The target is a DinB-like domain-containing protein from Paenibacillus.

Target sequence: MENNRQIRSNIWNTVEDLSDMQINTRVEEGKWTIAQVLEHLYLMEKAITASMSRELNGGEIRPAEEKNFFLTLDRSRSVPAPAPLVPAEGFYTMNELKDKLGESRRTIEELLAGIPDEELAQRSFLHPVFGLMDLRQWLTFIGVHEQRHWGQIEELKMGLPPEE

Starting nanobody, numbered sequentially along the chain: QVQLQESGGGLVQAGGSLRLSCTVSGRTSSGDAIGWFRQAAGKGREFVAAMFVNSGITYHTDSVKGRFTISKDSAKNTMYLQMNSLKPEDTAVYYCAHIGFDFRPGYEDESINWGQGTQVTVSS

Modelled complex:
């Protein structure tokens, strides 16, 4: 969780000076806005947390082999986001996104409070690309995923037009 | 395009140490990672360790945690893999890799640029 907290803090530091208009500005055709990226992070953390909760509340003991999220990346290819994780079109406010991402983070932190890594490693669920991943790996995946999108947000910010 | 050049491989006895270097040239994006993969004879490439450019946060595969450390020297544009307490199962060709990401609505595209590889051999 320490890495995930630092990554989330870096994301907020990057966007904290932006207006609602700026985060909803489409910088490049065919790419998400900053607001849509933030919404996607919320949708991802929420979905993963829900699956973790189901596994912790009655899931089978099912360890998984170690996965590396860089492991089979010997090839370039697209990794599609499932439809529930695609952010809707429309206008998002910064306060709305702060509330959503704050709630999803509080929820996963409360869910995992007091659960040792050894117990997290005993339950798993499928990732559509990487296969069966245990809950410890899923927690790491949230951080790696947000780290990637932090870079995307930084690039989008550099592409913003000057504010009028 | 990013170009990568590895060095520092060689033969070492079990329990010994080596430091691999990777000189990185060309443009990187802040969301990219630079890392190390390895390939033992007859096996696929496996992830060893990586560092994200924008945060410096590192990730290691479990089998090398506590033994291998990834670091960088920004003045020399060089990434290092310090390998301590080496075991015969660490024997492999080690590749430096640049991991870039491109984002489209509903997709996360990855690209990997590989170095030529450097042989590390750990004798028992």

All structures and effects on binding described here come from prediction, not laboratory measurement.

## Trial 1: G106->S and I112->K

In the binder's CDR3, G106 makes a backbone hydrogen bond with target A81, and I112 packs against target L73. With G106->S and I112->K in place, the target is predicted to be engaged worse than by the starting design, which remains the running best.

Neither new residue holds a steady contact. The binder shifts, and its R104 and P105 lose contacts too. The loop may need glycine's flexibility at 106, though either replacement could be responsible.

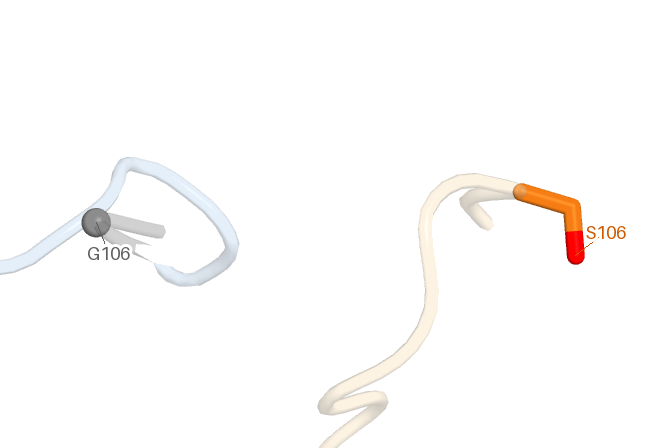
G106->S, with the old binder overlaid on the new pose, the old side chain gray and the new orange; target residues, blue elsewhere, are too distant to draw. Throughout, dashed lines are the polar contacts of just the one model drawn; the text follows the consensus of the predictions, so the two can differ.

## Trial 2: P105->G

P105 in CDR3 rests against target G30, K31 and W32. The model says P105->G strengthens the interface, and it is carried forward.

The glycine forms a backbone hydrogen bond with target G30. Removing the proline ring frees an amide hydrogen and loosens the loop, which plausibly outweighs the lost packing and binder E108's lost bonds to target H145 and H149.

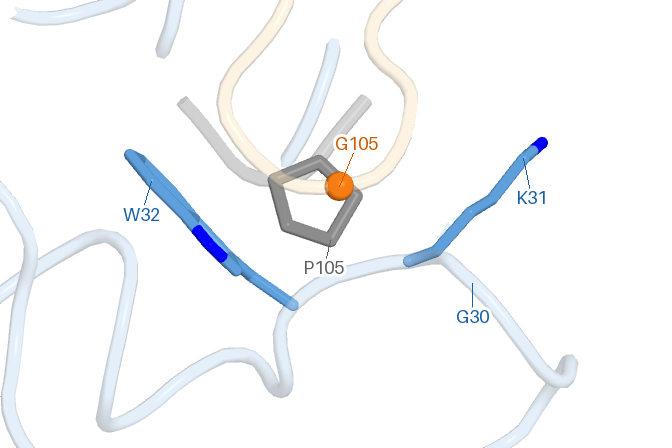
P105->G beside target G30, K31 and W32.

## Trial 3: S29->D and Y107->F

S29 in CDR1 has no steady contact in the running best, while Y107 in CDR3 lies against target S78 and P80. Evaluated together, S29->D and Y107->F are predicted to hurt binding and are dropped.

D29 also finds no partner, and F107 packs as the tyrosine did. The contacts do not explain the decline.

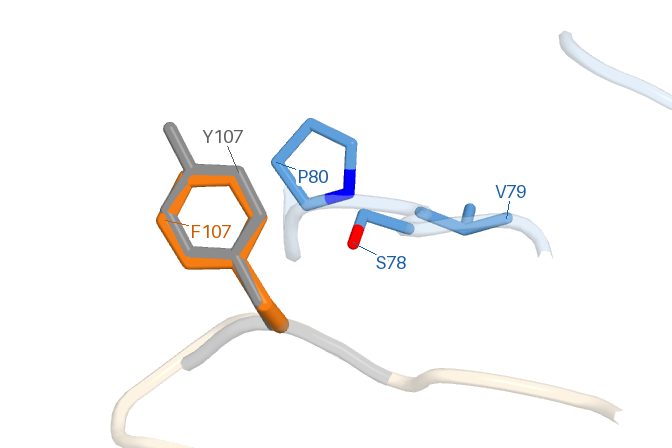
Y107->F beside target S78, V79 and P80.

## Trial 4: E110->I

E110 in CDR3 packs against target T72. In this model, E110->I appears to leave the binder about as good at binding as before, so the running best is unchanged.

I110 makes a backbone hydrogen bond with R77 in a target strand. The even result suggests that the acidic side chain is dispensable here.

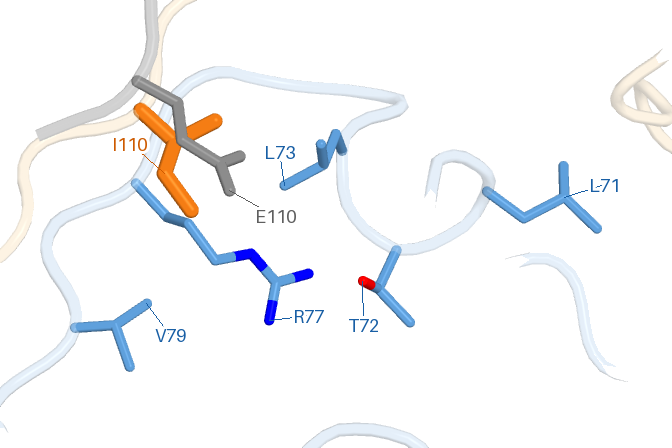
E110->I among target L71, T72, L73, R77 and V79.

## Trial 5: F103->W and Y107->P

Binder F103, in CDR3, sits against R148, H149 and Q152 on a target helix, and binder Y107 against target S78 and P80. According to the prediction, the variant with F103->W and Y107->P binds worse than the running best. Neither is kept.

W103 contacts target K31, Q152 and E155, P107 has no steady partner, and binder G105 loses its backbone bond. The larger ring may fit poorly, or proline may distort the loop.

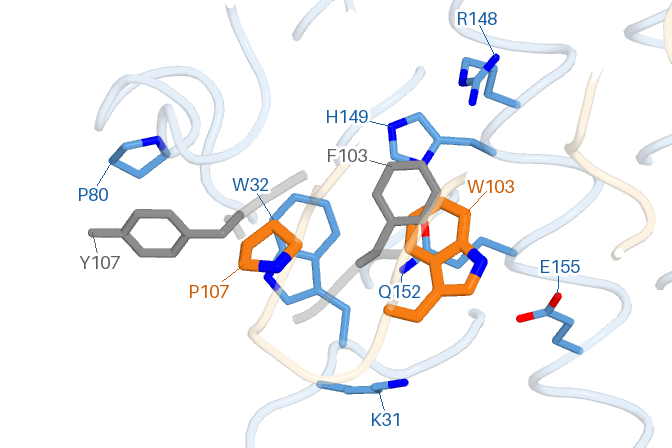
F103->W and Y107->P with target K31, W32, P80, R148, H149, Q152 and E155.

## Trial 6: F101->T and D109->T

In CDR3, F101 leans on target R148 and D109 hydrogen-bonds to target S78. With F101->T and D109->T, the modelled binder engages the target better than the running best, and both are carried forward.

T101 only grazes R148, T109 keeps the bond to S78, and binder E110 gains a salt bridge with R148. A smaller residue at 101 may make the arginine more accessible, while threonine suits an extended backbone at 109. Their contributions cannot be separated.

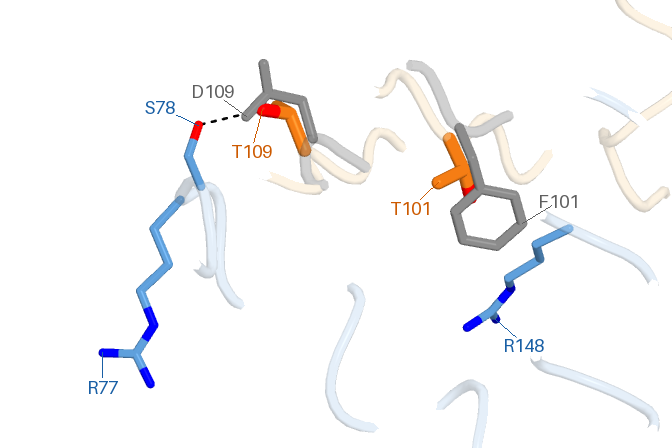
F101->T and D109->T with target R77, S78 and R148.

## Trial 7: F103->K and G105->S

Binder F103 covers target R148, H149 and Q152, and binder G105 bonds to the backbone of target G30. The model says F103->K with G105->S greatly weakens the interface, so both are discarded.

K103 forms a salt bridge with target E155, while S105 hydrogen-bonds to target Q152 and the W32 backbone. These polar contacts apparently cannot make up for the lost aromatic packing, the G30 bond and binder R104's salt bridge with target E28.

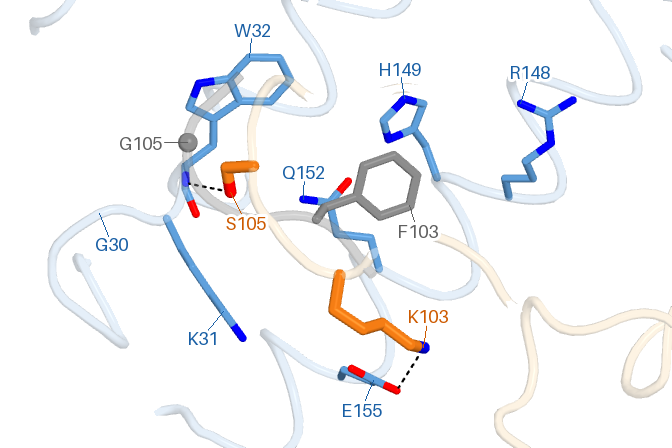
F103->K and G105->S with target G30, K31, W32, R148, H149, Q152 and E155.

## Trial 8: G31->R

G31 in the binder's CDR1 just brushes target Q147, R148 and G151. On evaluation, G31->R is predicted to hurt binding and is not retained.

R31 packs on target G151 and forms a salt bridge with target E155. Added contacts do not explain a decline, but a side chain this close to the helix may strain the loop.

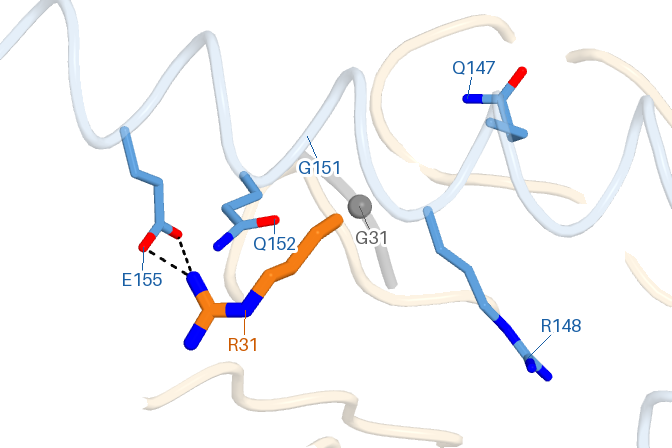
G31->R beside target Q147, R148, G151, Q152 and E155.

## Trial 9: S29->K and F103->S

Binder S29 lightly touches target E155, and binder F103 packs on target R148, H149 and Q152. In this model, S29->K and F103->S appear to leave the binder far worse at binding. The running best stands.

K29 lies against E155 without a salt bridge, and S103 makes only a backbone hydrogen bond with Q152. Losing the ring is the likelier cause, since serine cannot cover the same surface.

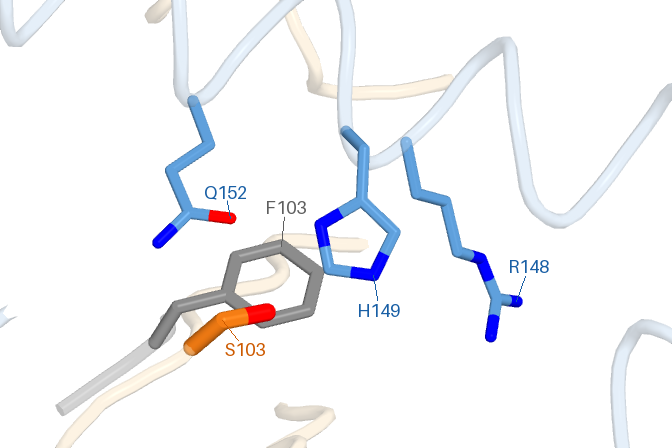
F103->S beside target R148, H149 and Q152.

## Trial 10: Y59->D and Y107->D

Y59 in CDR2 packs against target T140 and V144, and Y107 in CDR3 against target S78 and P80. According to the prediction, the variant with Y59->D and Y107->D binds far worse than the running best, and it is set aside.

D59 touches target F70 instead, D107 retains only P80, and binder T109 loses its bond to S78. Short, charged side chains probably suit these largely nonpolar surfaces poorly.

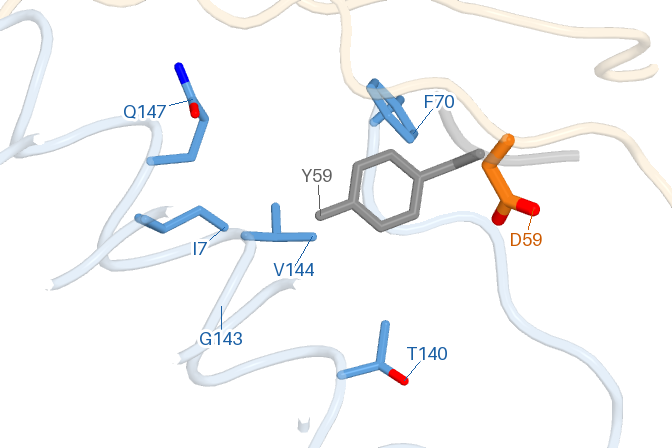
Y59->D among target I7, F70, T140, G143, V144 and Q147.

## Trial 11: S30->R and R104->S

S30 in CDR1 hydrogen-bonds to target E154. R104 in CDR3 forms a salt bridge with target E28 and bonds to the target's E29 backbone, despite the like charge of K31 nearby. With S30->R and R104->S in place, predicted engagement is worse than for the running best, and neither is adopted.

R30 forms a salt bridge with E154 and packs on target M158, but S104 scarcely reaches the target. The new ion pair may not repay the lost hold on the target's loop.

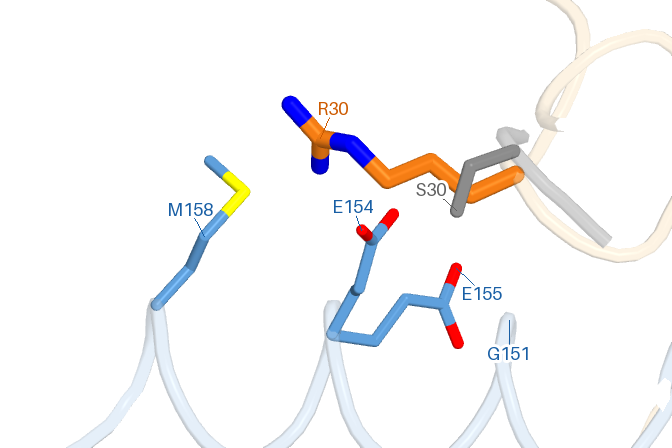
S30->R beside target G151, E154, E155 and M158.

## Trial 12: E110->I and I112->D

In CDR3, E110 now forms a salt bridge with target R148, while I112 skims target L73 and D74. The model says E110->I with I112->D strengthens the interface, and both join the running best.

I110 packs on target T72 and R148 and bonds to the backbone of target R77. D112 hydrogen-bonds to T72, and both packs against target R75 and bonds to its backbone. CDR3 thus seems to pair more fully with the target strand. E110->I alone was about neutral in an earlier background, which points to D112 or the combination.

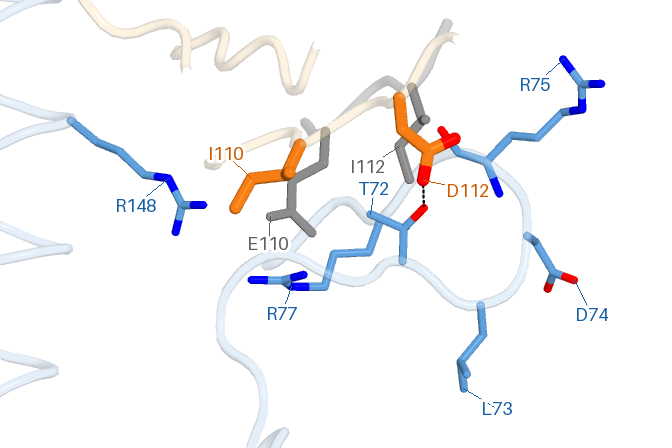
E110->I and I112->D with target T72, L73, D74, R75, R77 and R148.

## Trial 13: S30->Y and G31->Y

Binder S30 hydrogen-bonds to target E154, and binder G31 grazes target Q147, R148 and G151. When evaluated, S30->Y and G31->Y greatly hurt predicted binding, so they are dropped.

Y30 has no steady contact, Y31 rests on target G151 and E155, and binder residues 107, 110 and 112 each lose some packing. Bulk in CDR1 may disturb how CDR3 sits.

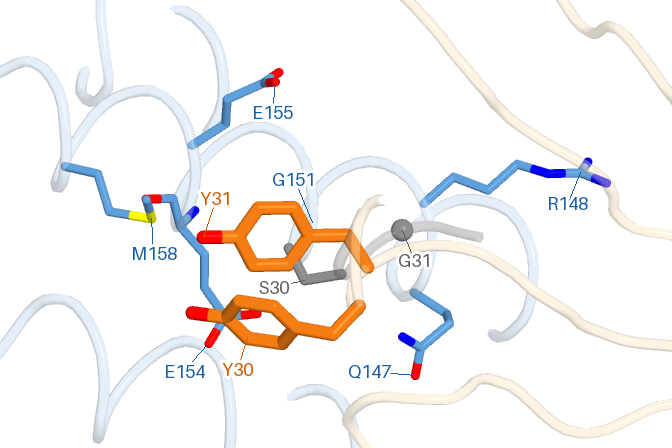
S30->Y and G31->Y with target Q147, R148, G151, E154, E155 and M158.

## Trial 14: S30->D and E108->P

Binder S30 bonds to target E154, while E108 in CDR3 pairs with the backbone of target V79. In this model, S30->D and E108->P appear to make the binder far worse at binding. Neither is carried forward.

D30 puts a negative charge beside E154. P108 touches target R148 but loses the V79 bond, and binder G105, G106 and T109 lose their hydrogen bonds too. Proline, lacking an amide hydrogen, probably breaks the strand pairing, and charge repulsion may add to the cost.

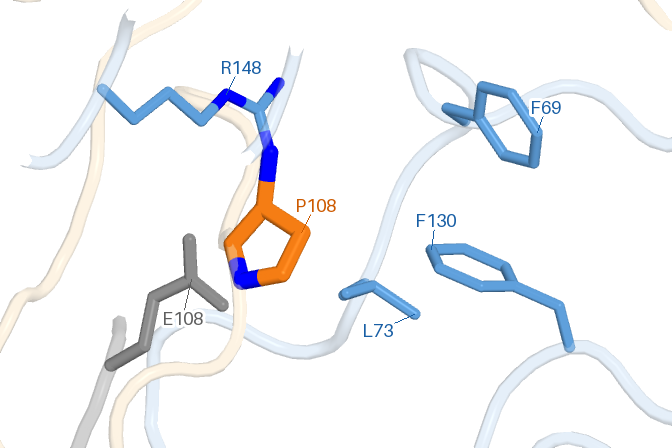
E108->P with target F69, L73, F130 and R148, the old binder overlaid on the new pose.

## Trial 15: G31->A

Binder G31 makes only glancing contact with target Q147, R148 and G151. According to the prediction, the G31->A variant binds worse than the running best and is not kept.

A31 packs on R148 and G151. Since both alanine and arginine fare worse, this position seems to need glycine's small size or backbone freedom.

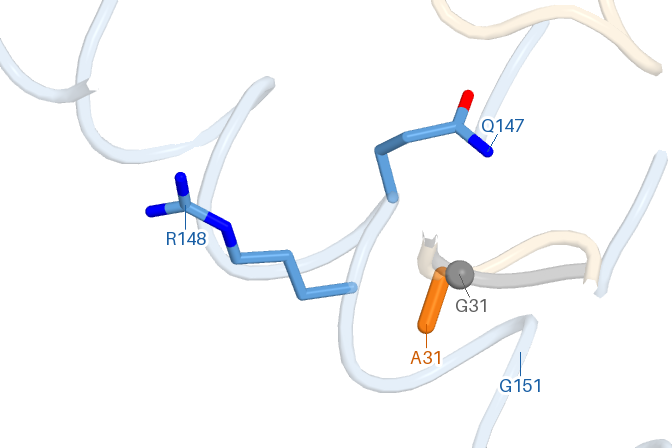
G31->A beside target Q147, R148 and G151.

## What the predictions favor

The best design comes from trial 12 and carries F101->T, P105->G, D109->T, E110->I and I112->D. It is predicted to bind far better than the starting nanobody, with a confidently modelled interface.

Final sequence: QVQLQESGGGLVQAGGSLRLSCTVSGRTSSGDAIGWFRQAAGKGREFVAAMFVNSGITYHTDSVKGRFTISKDSAKNTMYLQMNSLKPEDTAVYYCAHIGTDFRGGYETISDNWGQGTQVTVSS

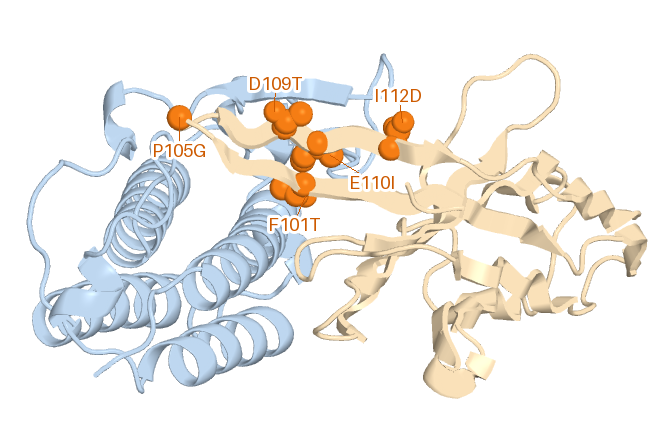
The final complex, with the target pale blue, the binder pale orange and side chains that differ from the start as orange spheres.

The predictions favor a CDR3 whose backbone pairs with the target. Binder G105 and G106 bond to target G30 and A81, while binder E108, I110 and D112 bond to target V79, R77 and R75. The best design has glycine at 105 and 106, threonine at 101 and 109, a branched nonpolar residue at 110 and a short polar one at 112.

Aromatic packing also carries the interface: binder F103 on target R148, H149 and Q152, binder Y59 on target T140 and V144, and binder Y107 on target V79 and P80. Binder F37, F47 and F52 surround target F70, though they were never varied. Among polar contacts, the models favor keeping binder S30 at target E154 and binder R104 at target E28.

They disfavor a side chain at binder position 31, proline at 107 or 108, an acid facing target E154, and trading aromatic packing for charge. Only the first of these was tested alone, so the others are less certain.